# Reading an antibody interface on a Clostridium GntR regulator

An isoleucine just after the target's first residue meets the antibody in two ways: its backbone hydrogen-bonds to a light-chain loop, and its side chain lies against phenylalanines from that same loop. The target is a GntR-family transcriptional regulator from Clostridium, and the binder is an antibody Fv.

Target sequence: MIKIIFDSETPIYLQLKNEIIKAIARGELEDGESLPSIRDLSVDIGVNLHTINKAYNLLKDEGYLIIDRRKGAIVNIKKNSKEEFIKSIDEDIEVFVSSCICKGVSKNEINKIISDKYDFIKK

Starting design: VH: QVQLVQSGAEVKKPGASVKVSCKASGYSFSRLLINWMRQAPGQGLEWMGWIFTLDRKTTYADKFQGRVTFTLDTSISTAYMELSRLRSDDTAVYYCARRIYDSRTGDSTEIWGQGTLVTVSS VL: DVVMTQSPLSLPVTLGQPASISCRSSQSHSKFFINTAPHWYLQKPGQSPQLLIYEVSNRVSGVPDRFSGSGSGTDFTLKISRVEAEDVGVYYCMQLADMRRTFGQGTKLEIK

This is the structural model for those sequences.
């Protein structure tokens, strides 16, 4: 299940997007599973439809869901290519590694942090 | 120290209005979802609504819609609840509260004001 | 509108014995947002309510581990494994729908 924090500095649409990605990674949302309608989510948590629609459109554009005319938003991970994804994040990873170097975080330290995240999420 | 401190007890006549204050201290007032509850003597808790301090968005419980107004004075980190057209069954202790979430640990708690007794009597 | 029904409404308990409080919701909370899952509050005599358990089963920091919450769907339970004198007060369950709070009627726990 997903938690939204209203008084966070992170915009609600970005929280929703990130939490859905994490839920998919944890296996809590499976490939081919229908997501709730934008209206149902708006009613559940008291967030306007445009905010939720923005999160769903970002998820669609980033290859985590598709829009079906009858079924609404459906989780679809099969369109994500491993090689295409790795290429698409190259600059972001270079900036991240550069930041680690600037802050004195060693390769061993950051590798440990990444490994721990994989272990936590893949459970 | 993180606190919500409310204004003192009030005695009102039927038909009057009351304005209860709730002052936040020990943290920023810019991003608070402040809930208002009340509790009549010997009775349970009743939700009245909330206000979000960032954009002043409000939601009122249906029972109080048209009689209650939430406002803010951000210069003194204070939220207000005003209830109009008071009747004897509005006699209650009024509370403000907010949820606190620790994003570092994932822990959560909730801070309540000390309560404000409003007595409505003829 | 959500209705939360607590049972029992009055709960006299002998010190050191277990206690159990039931809460039933008229509609299931969101299966997507944990935010809407029931919370439990204790109001000690003369005090403001305090959050004990959030989102069904998570204890607030500092709440003793003799308190536990459980349940799913529409049926939820708060348990105290061994009642102590400081546990006296009124217990409330609460569920969110559209960020609107609905409290149960309260359960008054007393030492007999």
């Amino acid at each position: 299940m997903i938690k939204i924090i209203f008084d966070s500095e992170t915009p609600i649409y970005l929280q929703l997007k990130n939490e859905i990605i994490k839920a998919i990674a944890r296996g809590e949302l499976e490939d081919g599973e229908s997501l709730p309608s934008i209206r149902d989510l708006s009613v559940d948590i008291g967030v306007n439809l445009h905010t939720i629609n923005k999160a769903y459109n970002l998820l669609k554009d980033e290859g985590y869901l598709i829009i079906d005319r009858r079924k609404g938003a459906i989780v679809n991970i099969k369109k994500n290519s491993k090689e295409e994804f790795i290429k698409s994040i190259d600059e972001d990873i270079e900036v991240f590694v550069s930041s680690c170097i600037c802050k004195g975080v060693s390769k061993n330290e950051i590798n440990k942090i990444i490994s721990d995240k994989y272990d936590f999420i893949k459970k | 120290q993180v606190q919500l401190v409310q204004s003192g007890a009030e005695v009102k006549k039927p038909g009057a209005s009351v304005k209860v204050s709730c002052k936040a201290s020990g943290y920023s007032f810019s991003r608070l979802l402040i809930n208002w509850m009340r509790q009549a003597p010997g009775q349970g808790l009743e939700w009245m609504g909330w206000i979000f301090t960032l954009d002043r968005k409000t939601t009122y419980a249906d029972k109080f819609q048209g009689r209650v107004t939430f406002t803010l004075d951000t210069s003194i980190s204070t939220a207000y609840m005003e209830l109009s057209r008071l009747r004897s069954d509005d006699t209650a202790v009024y509370y403000c509260a907010r949820r606190i979430y620790d994003s570092r640990t994932g822990d959560s708690t909730e801070i309540w004001g000390q309560g404000t007794l409003v007595t409505v009597s003829s | 509108d959500v209705v939360m029904t607590q049972s029992p409404l009055s709960l006299p308990v002998t010190l050191g014995q277990p206690a159990s409080i039931s809460c039933r919701s008229s509609q299931s909370h969101s299966k997507f947002f944990i935010n809407t899952a029931p919370h439990w509050y204790l109001q000690k005599p003369g005090q403001s309510p305090q959050l004990l358990i959030y989102e069904v089963s998570n204890r607030v920091s500092g709440v003793p581990d003799r308190f536990s919450g459980s349940g799913s769907g529409t049926d939820f339970t708060l348990k105290i494994s061994r009642v102590e004198a400081e546990d006296v007060g009124v217990y409330y369950c609460m569920q969110l729908a559209d960020m609107r709070r609905t409290f149960g009627q309260g359960t008054k726990l007393e030492i007999k």

All structures and binding effects here are computed, and only experiments could confirm them. H: and L: mark the binder's heavy and light chains, each numbered sequentially rather than by an antibody scheme. Unprefixed residues belong to the target.

Initially, CDR-L1 covers that isoleucine, Ile2, and nearby hydrophobic helix residues, while the heavy chain meets the loop around Asp7.

## Mutant 1

When L:Phe32→Leu/L:Asn35→Asp is introduced into the starting design, predicted binding declines sharply. L:Phe32 originally rests against Ile2, Ile20, Pro36 and Leu41, and L:Asn35 hydrogen-bonds to the Ile4 backbone. The mutant cannot be placed reliably. Leucine may underfill the hydrophobic patch, and aspartate may put a charge too near Ile45.

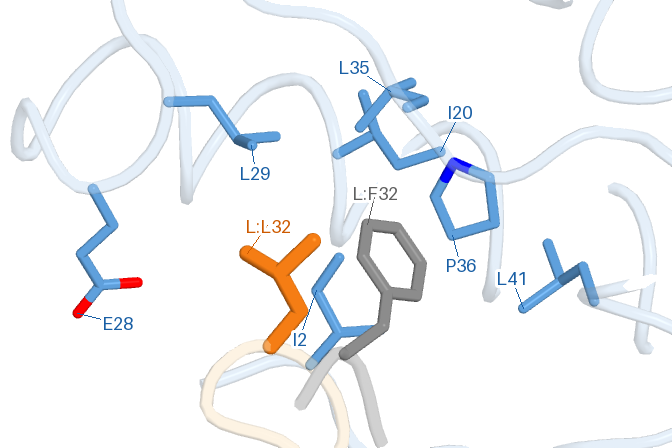
L:Phe32→Leu is shown near Ile2, Ile20, Pro36 and Leu41, with the old side chain gray, the new one orange and target residues blue. Only one of the repeated predictions is pictured each time, with dashes for its possible hydrogen bonds; the text follows the consensus of the predictions, so the two can differ.

## Mutant 2

H:Arg31→Lys/L:Ile34→Trp is classed as strongly affinity-reducing in the prediction. H:Arg31 normally touches Asp7 and Glu9 and bonds to the Ser8 backbone, while L:Ile34 lies along Met1 and Lys3. No dependable complex emerges, but tryptophan could crowd the backbone pairing with Ile2, and lysine may miss arginine's hydrogen bond.

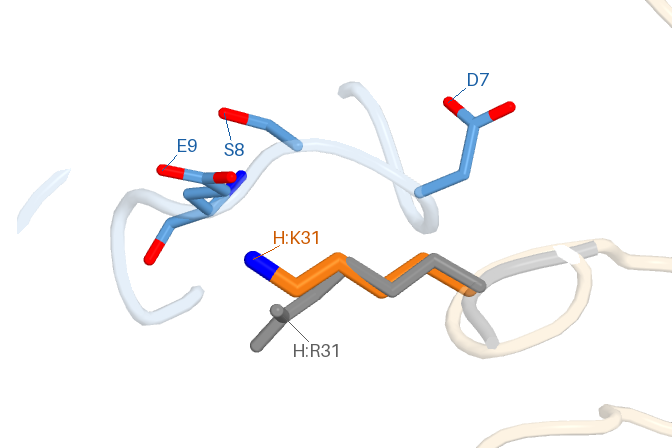
H:Arg31→Lys is overlaid on the earlier design's pose beside Asp7, Ser8 and Glu9.

## Mutant 3

Carrying L:Phe32→Trp/L:Asp98→Ile/L:Met99→Asp, the binder is predicted to underperform the starting design badly. Beforehand, L:Asp98 makes backbone hydrogen bonds with Val43 and Asp44, and L:Met99 leans on Phe6 and Ile45. The new arrangement is uncertain. Aspartate is probably a poor partner for those nonpolar side chains, and tryptophan may be too large for the space beside Ile2.

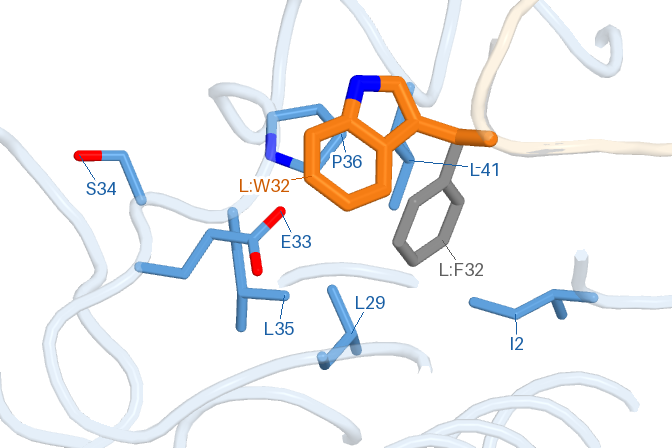
L:Phe32→Trp appears with Ile2, Leu35, Pro36 and Leu41.

## Mutant 4

Weaker binding than the starting design's is computed for H:Arg98→Lys/L:Asn35→Leu. H:Arg98 begins in a salt bridge with Asp7, and lysine keeps the charge with less reach. Leucine lacks the amide with which L:Asn35 can bond to the Ile4 backbone. Either change could matter, and there is no trustworthy structure to separate them.

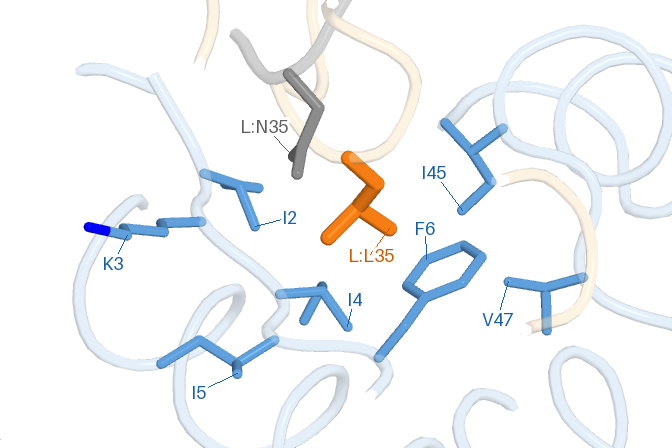
L:Asn35→Leu is drawn beside Lys3, Ile4 and Ile45.

## Mutant 5

With L:Lys31→Leu/L:Asp98→Leu, modelled binding comes out weaker than for the starting design. L:Lys31 only grazes Met1, and L:Asp98 bonds through its backbone, which leucine could also do. These contacts do not explain the loss, and the mutant's own are unresolved.

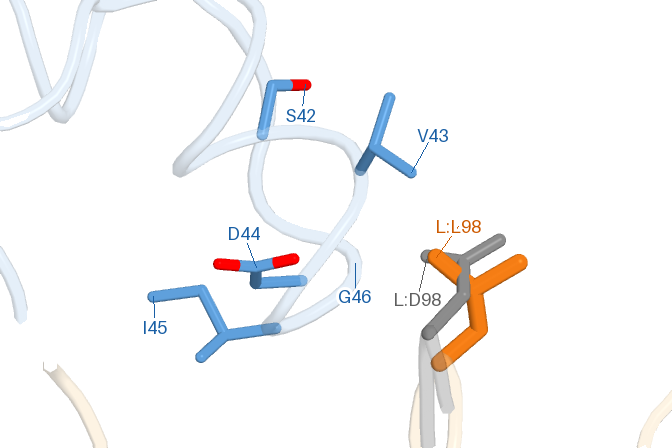
L:Asp98→Leu is shown near Val43, Asp44 and Ile45.

## Mutant 6

The L:Asn35→His/L:Glu55→Asp mutant is expected to bind far less avidly than the starting design. Both original residues engage Lys3, L:Asn35 by packing and L:Glu55 by a salt bridge. The mutant has no convincing placement. A shorter acid may reach Lys3 less easily, while histidine's ring may disturb the bond to Ile4.

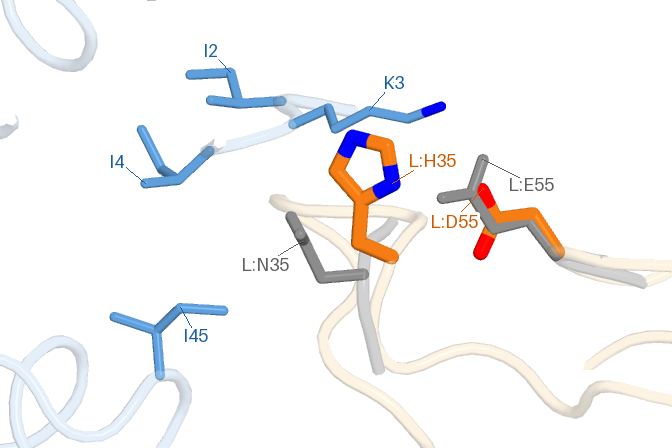
L:Asn35→His/L:Glu55→Asp is superimposed on the earlier design's pose near Lys3, Ile4 and Ile45.

## Mutant 7

When H:Arg99→Leu/L:Asp98→Ala enters the starting design, predicted binding improves, making this the best design so far. H:Leu99 brushes Asp7, as the arginine does. L:Ala98 keeps the backbone bond to Asp44 but drops the one to Val43. Elsewhere, H:Ser108 gains a hydrogen bond to Lys3, and H:Arg31 settles against Ser8.

Removing a negative charge near Asp44 may help. Isoleucine and leucine also remove it, in mutants that fare worse, so small size may count too, although accompanying edits cloud each comparison.

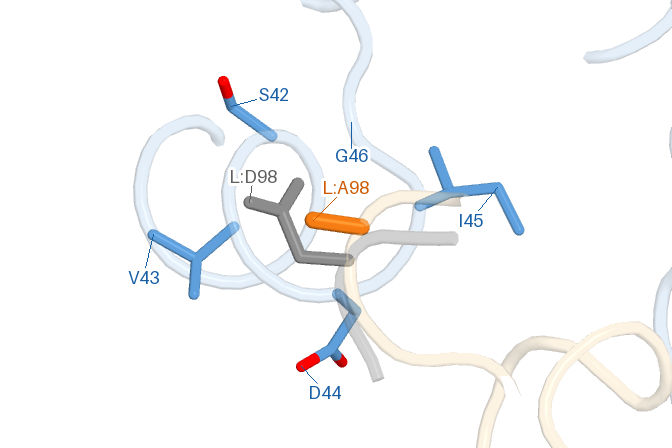
L:Asp98→Ala appears alongside Val43, Asp44 and Ile45.

## Mutant 8

H:Arg31→Asn/H:Leu32→Arg/H:Phe52→Leu is predicted to be affinity-enhancing relative to mutant 7, and all three edits carry forward. H:Asn31 stays against Asp7 and hydrogen-bonds to Glu9 instead of the Ser8 backbone. H:Arg32 skims Asp7, where leucine has no steady contact. H:Leu52 trades packing on Asp7 for a faint touch on Phe6, and the H:Arg98 salt bridge disappears. A compact amide may suit this acidic loop, but the mixed changes leave the cause unclear.

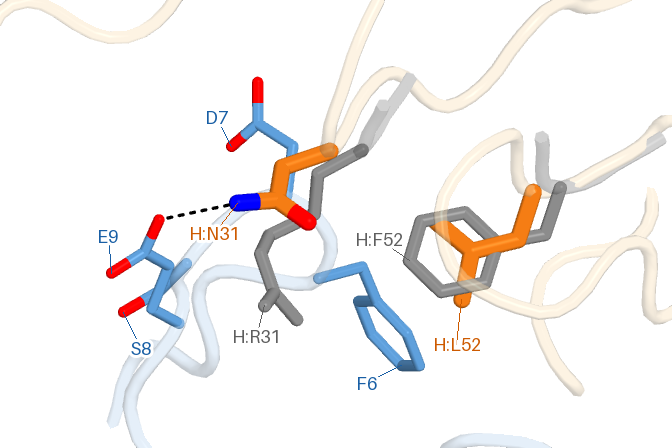
H:Arg31→Asn/H:Phe52→Leu is shown with Phe6, Asp7, Ser8 and Glu9.

## Mutant 9

Assessed with L:His29→Phe/L:Met99→Leu, the binder is predicted to underperform the best design so far. L:Phe29 makes fuller contact with Met1 than histidine does. L:Leu99 keeps Phe6 but loses Ile45, suggesting that methionine's longer, flexible chain spans the two better than a branched one.

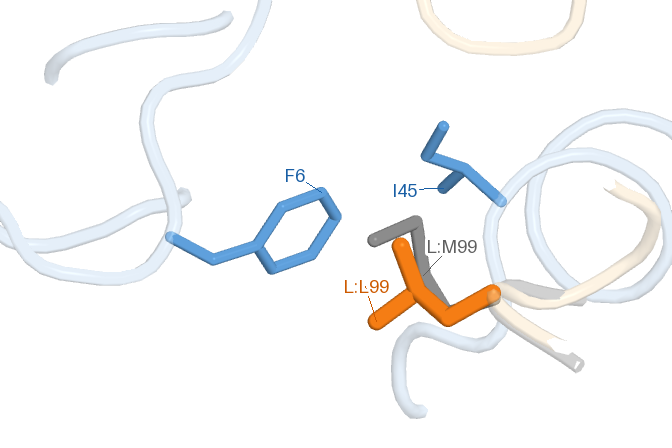
L:Met99→Leu is drawn with Phe6 and Ile45.

## Mutant 10

For L:Phe33→Leu/L:Ile34→Val, the computed result is weaker binding than mutant 8. L:Phe33 reaches Ile2, Ile4, Leu16, Leu41, Asp44 and Ile45, whereas leucine retains only Asp44 and Ile45. L:Val34 preserves the backbone pairing and the Met1 contact but rests on Ile2 instead of Lys3.

Neighbors shift too: L:Ser30 releases Asp44 and L:Asn35 leaves Ile45, though L:Phe32 picks up Leu29 and Leu35. An underfilled hydrophobic pocket is a plausible cause.

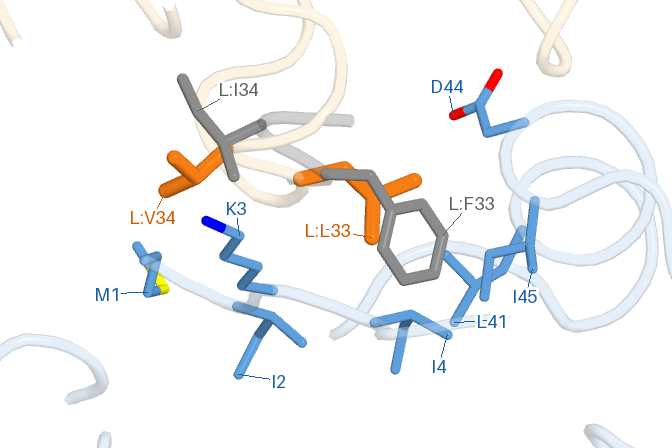
L:Phe33→Leu/L:Ile34→Val appears among Met1, Ile2, Lys3, Asp44 and Ile45.

## Mutant 11

With L:Phe33→Tyr/L:Ile34→Val, predicted binding comes out much weaker than for the best design so far. Mutant 10 shares the valine, so the steeper fall points to tyrosine. No reliable structure shows why, but its hydroxyl may be buried without a partner among Ile4, Leu16 and Leu41.

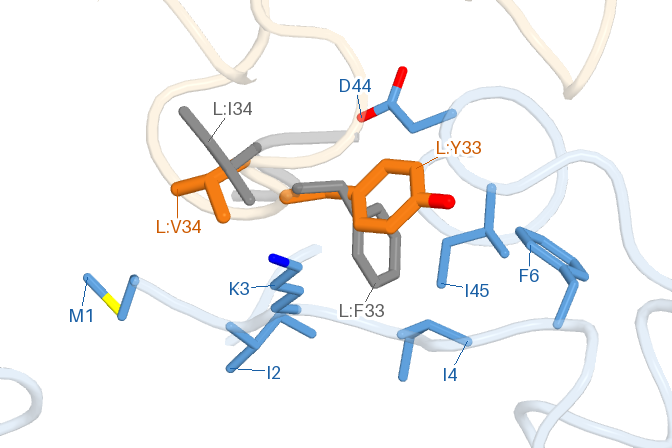
L:Phe33→Tyr/L:Ile34→Val is shown near Ile2, Ile4, Phe6 and Ile45.

## Mutant 12

The H:Leu99→Asp/L:Phe32→Arg mutant is expected to bind much less avidly than the best design so far. Its geometry is uncertain, but the old contacts suggest two costs. Arginine brings charge to the nonpolar patch around Ile20 and Leu41, and aspartate may repel nearby Asp7.

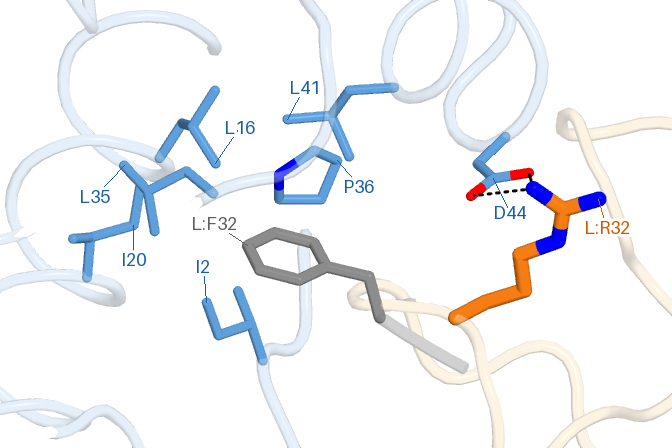
L:Phe32→Arg is drawn among Ile2, Ile20, Pro36 and Leu41.

## Mutant 13

When H:Arg32→Leu/L:His29→Pro is introduced into the best design so far, predicted binding improves, and both edits are kept. The restored H:Leu32 only skims Asp7, like the arginine, and L:Pro29 gives up a marginal contact with Met1. Meanwhile, H:Asn31 exchanges its Glu9 hydrogen bond for one to the Asp7 backbone, and H:Leu33 comes against Asp7. The benefit may be indirect, through a repositioned CDR-H1 or a proline-stiffened CDR-L1.

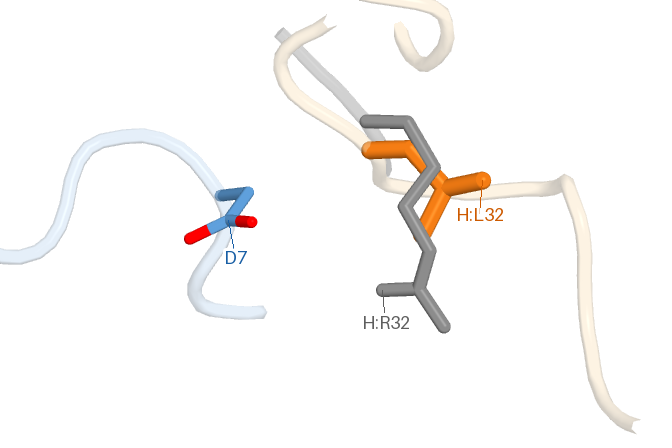
H:Arg32→Leu appears beside Asp7.

## Mutant 14

L:Ile34→Gln/L:Glu55→Asp is predicted to be strongly affinity-reducing relative to mutant 13. L:Gln34 keeps the Met1 contact and Ile2 backbone bond but no longer lies against Lys3. L:Asp55 still forms the salt bridge. Nonpolar cover for lysine's hydrocarbon stem may matter, though so small a contact change hardly explains so large a drop.

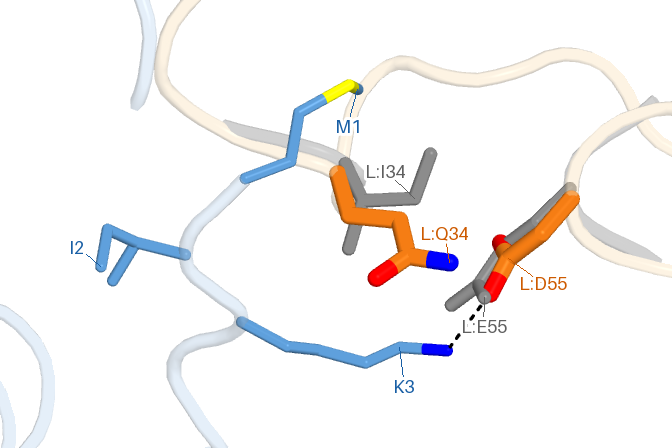
L:Ile34→Gln/L:Glu55→Asp is shown with Met1, Ile2 and Lys3.

## Mutant 15

Bearing L:Phe33→Asn/L:Ile34→Trp, the binder is predicted to fall far short of the best design so far. Its bound position is unresolved. Small, polar asparagine probably cannot replace a ring lying against Ile4, Leu16 and Leu41, and tryptophan may crowd Met1 and Lys3.

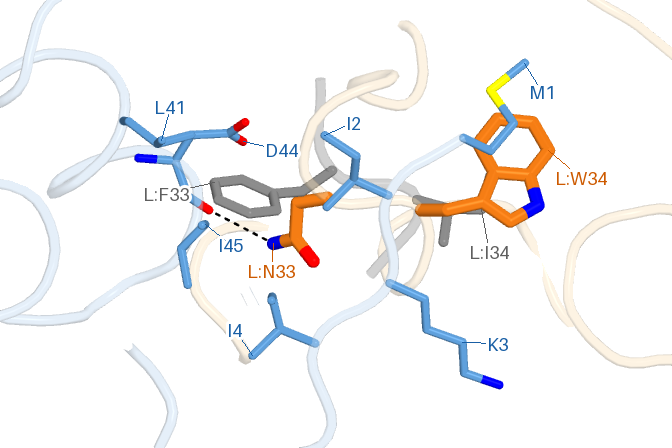
L:Phe33→Asn/L:Ile34→Trp is drawn near Met1, Lys3, Ile4 and Leu41.

## Mutant 16

Much weaker binding than the best design so far is computed for H:Asn31→Glu/L:Ser30→Lys. H:Asn31 bonds to the backbone of Asp7 and Ser8, and L:Ser30 to Asp44. Without a credible model, we can only infer that the acidic loop repels glutamate, or that lysine is too long for serine's place despite its favorable charge.

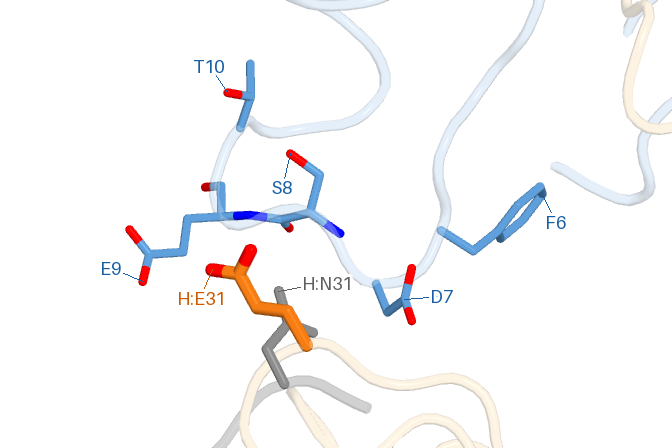
H:Asn31→Glu is laid onto the earlier design's pose beside Asp7, Ser8 and Glu9.

## What this target wants

Mutant 13 is the best overall, with predicted binding far better than the start. It carries H:Arg31→Asn/H:Phe52→Leu/H:Arg99→Leu/L:His29→Pro/L:Asp98→Ala.

Final design: VH: QVQLVQSGAEVKKPGASVKVSCKASGYSFSNLLINWMRQAPGQGLEWMGWILTLDRKTTYADKFQGRVTFTLDTSISTAYMELSRLRSDDTAVYYCARLIYDSRTGDSTEIWGQGTLVTVSS VL: DVVMTQSPLSLPVTLGQPASISCRSSQSPSKFFINTAPHWYLQKPGQSPQLLIYEVSNRVSGVPDRFSGSGSGTDFTLKISRVEAEDVGVYYCMQLAAMRRTFGQGTKLEIK

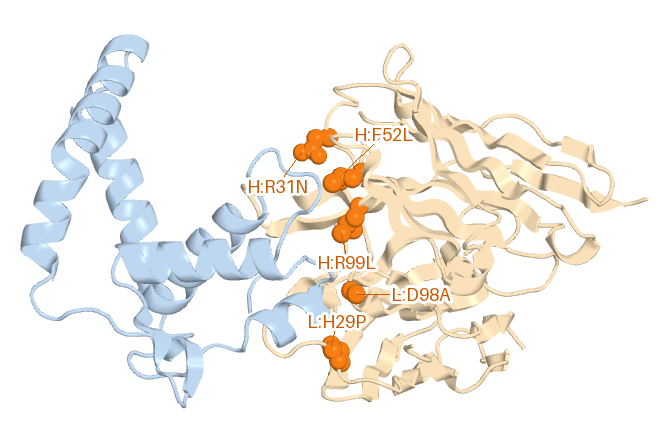
The whole final complex shows the target in pale blue, the binder in pale orange and side chains that differ from the start as orange spheres.

The predictions favor a hydrophobic center on CDR-L1: L:Phe32 and L:Phe33 filling the surface around Ile2 and Leu41, with L:Ile34 lying along Met1 and Lys3. Around it, they favor short hydrogen-bonding side chains at L:Ser30 and L:Asn35, an acid at L:Glu55 for Lys3, a small L:Ala98 near Asp44, and a flexible L:Met99 spanning Phe6 and Ile45.

On the heavy chain, the favored design surrounds Asp7 with the neutral amide of H:Asn31, packing from H:Leu33 and H:Leu52, and the H:Arg98 salt bridge, which is present again in the final model. H:Tyr101 covers Lys3 and Ile5.

The predictions argue against polar or resized replacements for the central phenylalanines, bulky or polar substitutes for L:Ile34, and new acids facing Asp7 or Ile45. Because every mutant combines edits, these single-position preferences remain inferences.